# Minibinder mutations against a bacterial carrier domain-containing protein

Target, a bacterial carrier domain-containing protein: MSELQRLRDAFRTALDLPADAPVDDLRYQDNEKWDSLAHMSLVAAIEDEFSVMIDTDDVIGMSSFGEAVRILGKYGVDVK

Starting minibinder: SPRAEALAEEIKQFSPERRERYMNLLLADSLAHGGGNAAAVSPEDLDFDNEADRLAALAAASEDSREAYLETYREVQSQ

Structure prediction before any mutation:
Amino acid sequence: MSELQRLRDAFRTALDLPADAPVDDLRYQDNEKWDSLAHMSLVAAIEDEFSVMIDTDDVIGMSSFGEAVRILGKYGVDVK
Amino acid sequence: SPRAEALAEEIKQFSPERRERYMNLLLADSLAHGGGNAAAVSPEDLDFDNEADRLAALAAASEDSREAYLETYREVQSQ
């Protein structure tokens, strides 16, 4: 399973979405399923999956799937 | 709320350092994106070891976020 697929699955699980749900257009707090509690679970799942510790500023700024990919790049994870 | 309880239970299982970090993340995120008085205080200016700063962040938090924080906080204080 690719890193990209792992990240998509983390989003679907944390946001309580179907296994094949599109995630690229989701925005933090625009979708009712992506609220503060889901956000913390999502960040924890990402940290566990990729063995990283994401700084507070990056957690607050992780407002989309695309931002999650960009931020993981800062921590040496090339999501492909 | 069941969602707040679930998150609190997840966070309680973290190492002490990771647990504290996620409690602070809940507060910082609530100030940055929450309703209420979120615009009044910047998360980067807060000292969460300071009770007044913690209370300000909790006032900005959603009810579910506040519940998750407080449930975790009580467990940490009892240790």

None of these binders has been made or assayed; all structures and binding effects are computed predictions.

## Step 1: Phenylalanine in place of Tyr22, proline in place of Asp64

Problem: Is this variant predicted to bind less or more avidly than the starting design?

Solution: Far less avidly. Binder Tyr22 hydrogen-bonds to the target's Glu47 and Ala44 backbone, while binder Asp64 touches target Leu37. Phenylalanine lacks the hydroxyl and proline can disrupt helices, but the variant cannot be placed reliably, so its contacts are unknown.

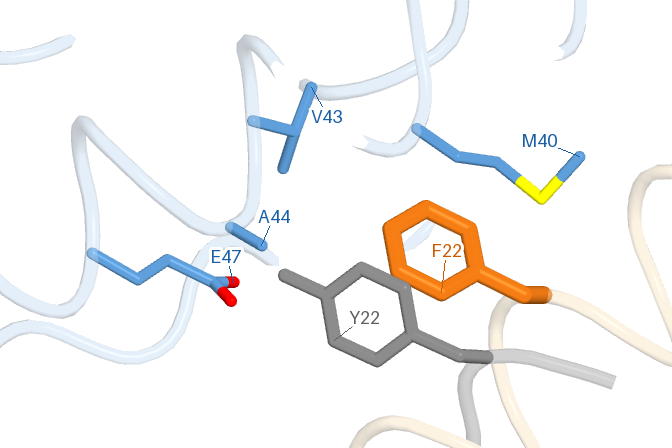
Phenylalanine in place of Tyr22 near target Ala44 and Glu47, with the old side chain gray, the new orange and target residues blue. The close-ups each come from a single predicted structure, whose polar contacts are dashed; some don't hold up in repeat predictions, and the text doesn't count them.

## Step 2: Phenylalanine in place of Tyr22

Problem: Should I prioritize this mutation on its own?

Solution: No; predicted binding falls sharply, again without a dependable structure. Removing the hydroxyl is enough, perhaps because it leaves a rigid, nonpolar ring beside target Glu47. The starting design stays.

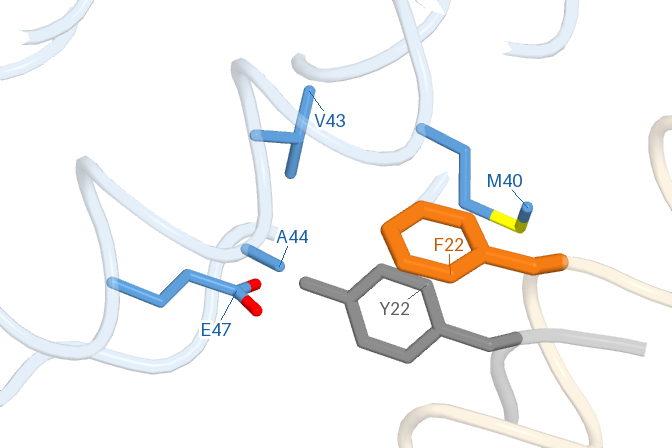
Phenylalanine in place of Tyr22, by target Val43, Ala44 and Glu47.

## Step 3: Histidine in place of Asp29

Problem: Is it true that this mutation would leave binding unaffected?

Solution: No, predicted binding rises, making this the running best. Binder Asp29 hydrogen-bonds to target Tyr28 and touches Met40. Histidine still touches both, adds target Ser36 and His39, and hydrogen-bonds to Ser36 instead. Its ring probably fills this site better, outweighing a lost salt bridge between binder Arg18 and target Glu47.

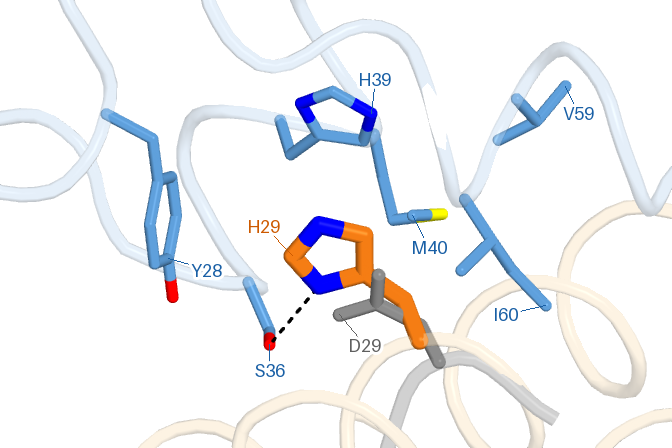
Histidine in place of Asp29, among target Tyr28, Ser36, His39 and Met40.

## Step 4: Valine in place of Leu7, asparagine in place of Ala28, glycine in place of Asp64

Problem: Predict the effect on complex formation.

Solution: It is predicted to be strongly disfavored. Binder Leu7 spans target Leu37 and Met40, whereas the shorter valine reaches only Leu37. Glycine gives up target Leu37, and asparagine settles against target Thr56. Thinner packing may be responsible, though no mutation is isolated.

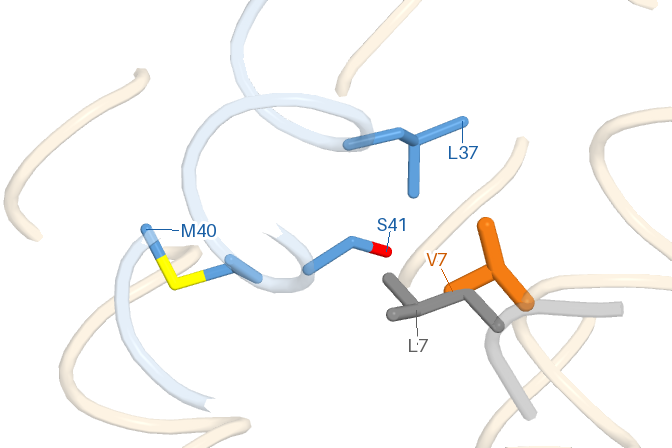
Valine in place of Leu7, near target Leu37 and Met40.

## Step 5: Methionine in place of Leu7

Problem: Does this variant bind less or more avidly than the running best?

Solution: Less avidly, by prediction. Methionine keeps leucine's contacts with target Leu37 and Met40 and adds Ser41, so the contacts do not explain the decline. Immobilizing a more flexible side chain may carry a cost.

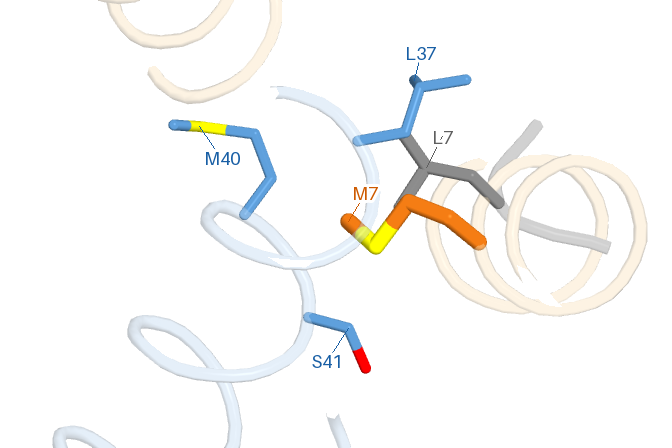
Methionine in place of Leu7, near target Leu37, Met40 and Ser41.

## Step 6: Glutamine in place of Leu25

Problem: Should I prioritize this mutation when choosing binders to make?

Solution: No; predicted binding falls steeply. Like leucine, glutamine touches target Met40, Thr56 and Val59, and it adds hydrogen bonds to Thr56 and the Ile54 backbone. However, binder His29 loses target Met40, and binder Asp64 approaches the like-charged target Asp35. These shifts may outweigh the new bonds in this design.

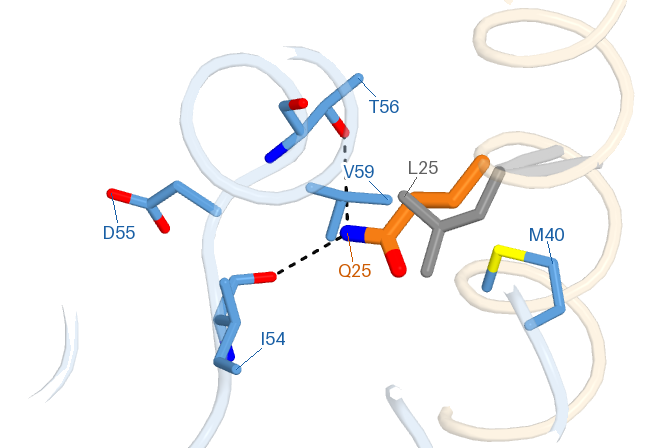
Glutamine in place of Leu25, by target Ile54, Thr56 and Val59.

## Step 7: Methionine in place of both Tyr22 and Ser30

Problem: Is it true that this pair would leave binding unaffected?

Solution: No, predicted binding rises, and both mutations carry forward. Binder Met22 gives up tyrosine's hydrogen bonds but still touches target Ala44, while binder Met30 rests on target Ser36, which serine only grazes. Binder Glu10, Phe14 and Arg18 also engage target Ser41, Ala44 and Glu47, respectively. The hydroxyl is therefore dispensable here; methionine may adapt where phenylalanine cannot, though neither mutation earns sole credit.

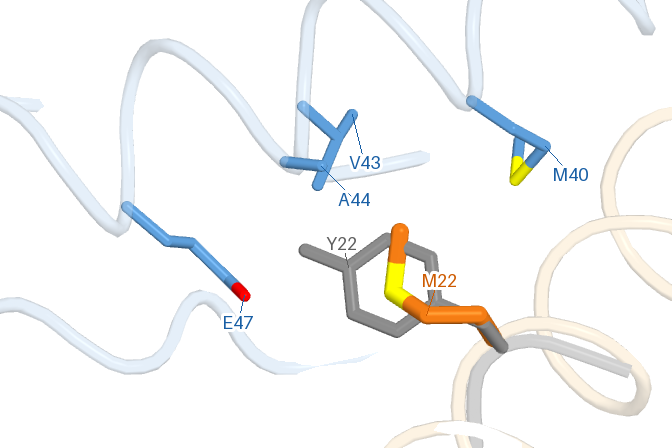
Methionine in place of Tyr22, by target Val43, Ala44 and Glu47.

## Step 8: Isoleucine in place of Leu7, phenylalanine in place of Arg18, leucine in place of Arg21

Problem: Predict how complex formation responds.

Solution: It is predicted to be heavily disfavored, and no trustworthy bound arrangement emerges. In the running best, both arginines form salt bridges with target Glu47, and binder Arg18 also pairs with target Asp48. Nonpolar replacements cannot complement these acids, a likely cause, although isoleucine may contribute.

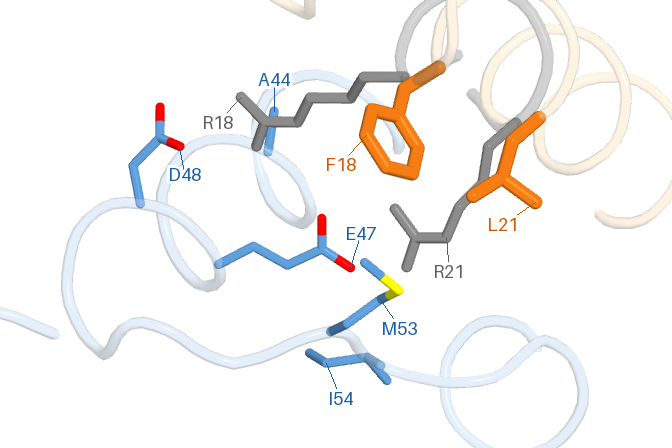
Phenylalanine in place of Arg18 and leucine in place of Arg21, overlaid on the earlier design's pose near target Glu47 and Asp48.

## Step 9: Lysine in place of Arg3, leucine in place of Met30, arginine in place of Ser42

Problem: Does this variant bind less or more avidly than the running best?

Solution: More avidly, as modelled, so all three carry forward. Lysine keeps the salt bridge to target Asp35, packs against that residue and adds a hydrogen bond to the target's Lys33 backbone. Leucine retains target Ser36, and binder position 42 makes no lasting contact either way. Lysine's contacts plausibly help, but its share is unresolved.

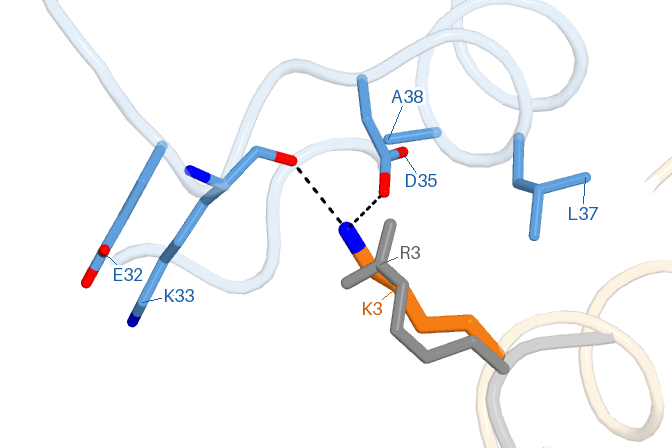
Lysine in place of Arg3, near target Lys33 and Asp35.

## Step 10: Methionine in place of Leu30, tyrosine in place of His33, glutamate in place of Leu55

Problem: Should I prioritize this combination?

Solution: No; predicted binding falls. Methionine adds contact with target Leu37 and tyrosine with target Ile60, while binder position 55 stays off the interface. Binder Glu44 now approaches target Asp57, so repulsion may offset the extra packing.

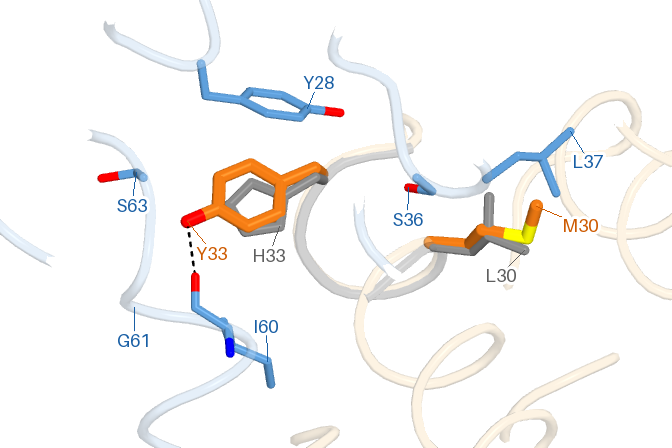
Tyrosine in place of His33 and methionine in place of Leu30, near target Tyr28, Ser36 and Ile60.

## Step 11: Tyrosine in place of His33

Problem: Is it true that this mutation alone would leave binding unaffected?

Solution: Yes, predicted binding is essentially unchanged, and histidine stays. Either ring lies against target Tyr28 and hydrogen-bonds to the Ile60 backbone. Tyrosine gains packing with target Ile60 as binder Ala32 loses it, possibly an even trade. The decline in step 10 thus probably involves the other mutations.

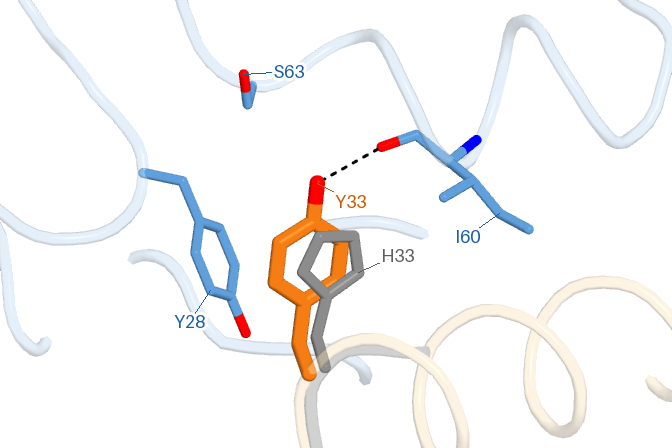
Tyrosine in place of His33, by target Tyr28 and Ile60.

## Step 12: Glutamine in place of Leu25, methionine in place of Leu30, tyrosine in place of His33

Problem: Predict the outcome for complex formation.

Solution: It is predicted to be disfavored. On the target, glutamine adds Met40 and a hydrogen bond to the Ile54 backbone, methionine adds Leu37, and tyrosine adds Ile60 packing. Yet binder Glu10, His29 and Ala32 lose packing with target Ser41, Met40 and Ile60, respectively, which may cost more.

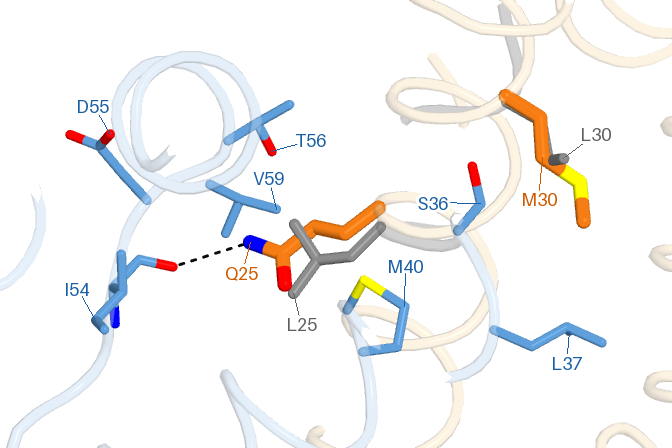
Glutamine in place of Leu25 and methionine in place of Leu30, near target Ser36, Met40 and Ile54.

## Step 13: Arginine in place of Lys3, valine in place of Leu30

Problem: Is this variant expected to bind less or more avidly than the running best?

Solution: Far less avidly, by prediction. Arginine keeps the salt bridge to target Asp35 and touches Leu37 but loses the Lys33 hydrogen bond. Valine, shorter and less suited to helices, scarcely reaches target Ser36. Either loss could matter.

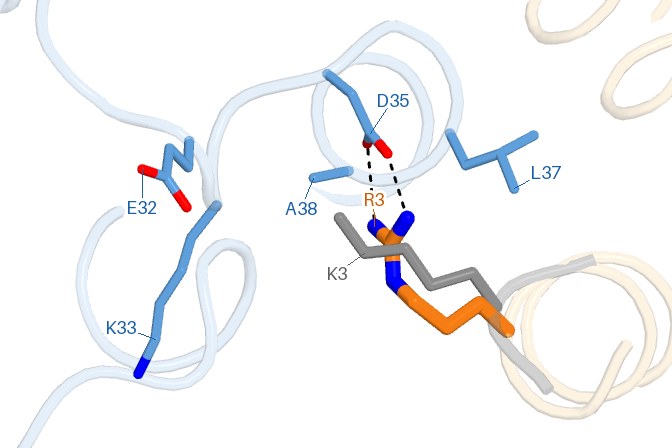
Arginine in place of Lys3, near target Lys33, Asp35 and Leu37.

## Step 14: Tryptophan in place of Phe14, isoleucine in place of Ala28, glutamine in place of Leu30

Problem: Should I prioritize making this variant?

Solution: No; predicted binding drops greatly. On the target, tryptophan extends from Ala44 to Met40, isoleucine meets Ile60, and glutamine keeps Ser36. Binder Lys3, Glu10 and Ala32 all lose packing, suggesting that added bulk unseats the interface.

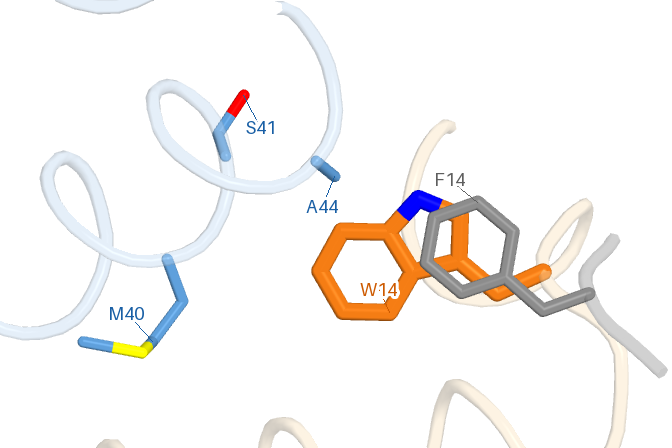
Tryptophan in place of Phe14, by target Met40 and Ala44.

## Step 15: Tryptophan in place of Glu10

Problem: Is it true that binding would be unaffected?

Solution: No, predicted binding drops sharply. Glutamate hydrogen-bonds to target Ser41; tryptophan covers Ser41 and Ala44 without that bond. Binder Met22 also loses target Ala44, perhaps crowded out by the large ring.

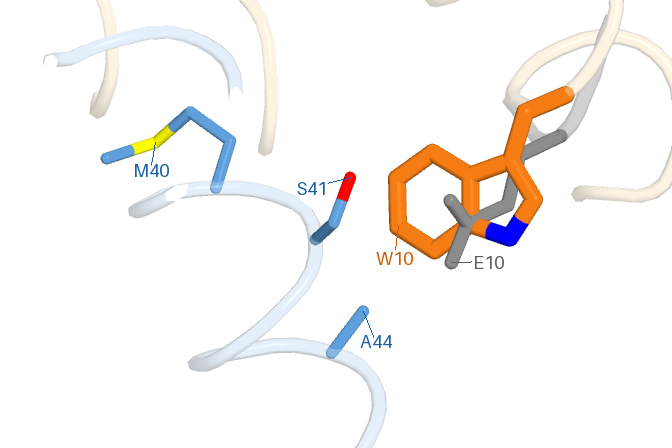
Tryptophan in place of Glu10, by target Ser41 and Ala44.

## Step 16: Tyrosine in place of His33, leucine in place of Val41

Problem: Predict this pair's effect on complex formation.

Solution: It is predicted to be about unchanged, and neither mutation is kept. Tyrosine again preserves histidine's contacts and adds packing with target Ile60. Binder position 41, in a loop, has no stable target contact with either side chain.

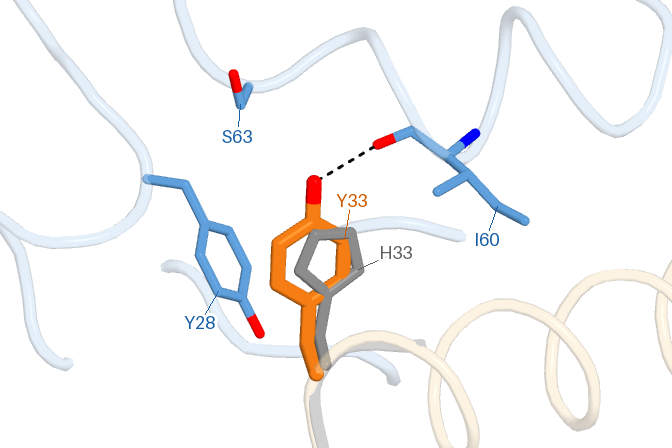
Tyrosine in place of His33, near target Tyr28, Ile60 and Ser63.

## Step 17: Glutamine in place of Leu25, isoleucine in place of Ala61

Problem: Does this variant bind less or more avidly than the running best?

Solution: About equally avidly, as modelled; the running best stands. Glutamine adds hydrogen bonds to target Thr56 and the Ile54 backbone, while binder His29 again loses target Met40. Binder position 61 remains off the interface. The contacts do not clearly explain why glutamine is tolerated here; isoleucine or the mutations kept since step 6 may compensate.

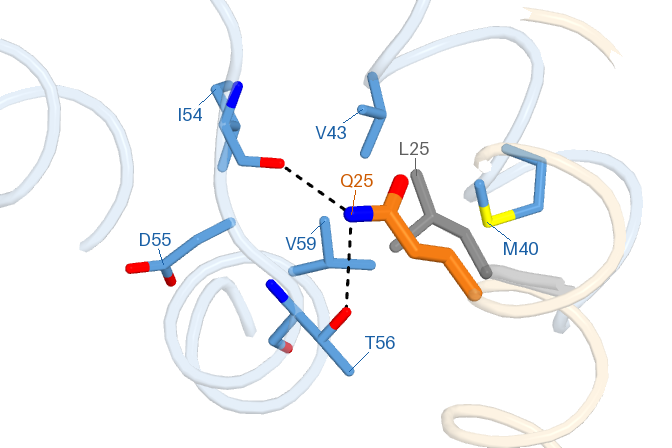
Glutamine in place of Leu25, near target Met40, Ile54 and Thr56.

## What this target wants from a binder

The best design carries Lys3, Met22, His29, Leu30 and Arg42, and is predicted to bind far better than the start, with a confidently modelled interface.

Its sequence: SPKAEALAEEIKQFSPERRERMMNLLLAHLLAHGGGNAAAVRPEDLDFDNEADRLAALAAASEDSREAYLETYREVQSQ

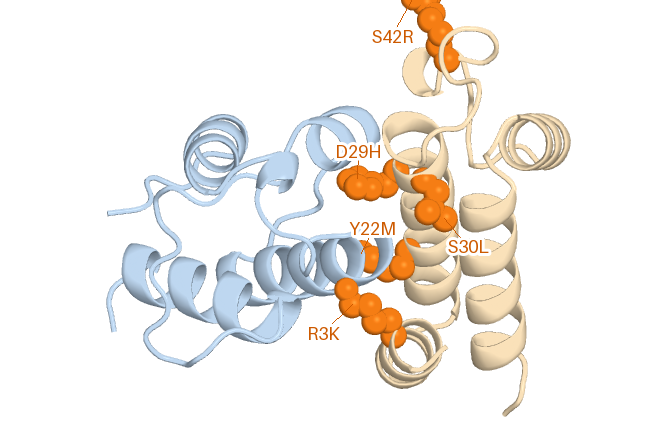
The final complex, with the target pale blue, the binder pale orange and side chains that differ from the start as orange spheres.

The binder's second helix carries most of the interface. There, the predictions favor positive Arg18 and Arg21 at the target's Glu47 and Asp48 patch, flexible Met22 over target Val43 and Ala44, and leucines at 25, 26 and 30. Binder His29, hydrogen-bonded to target Ser36, is the only gain traced to a single mutation, while position 33 accepts histidine or tyrosine. On the first helix, they favor Lys3 by target Asp35, Leu7 against target Leu37 and Met40, and Glu10 bonded to target Ser41.

They disfavor phenylalanine at binder position 22, methionine at 7 and tryptophan at 10, along with combinations that remove the paired arginines, shorten 7 or 30, or enlarge 14 and 28. Glutamine at 25 is neutral at best. Extra contacts alone do not ensure a predicted gain, particularly when neighboring residues lose theirs.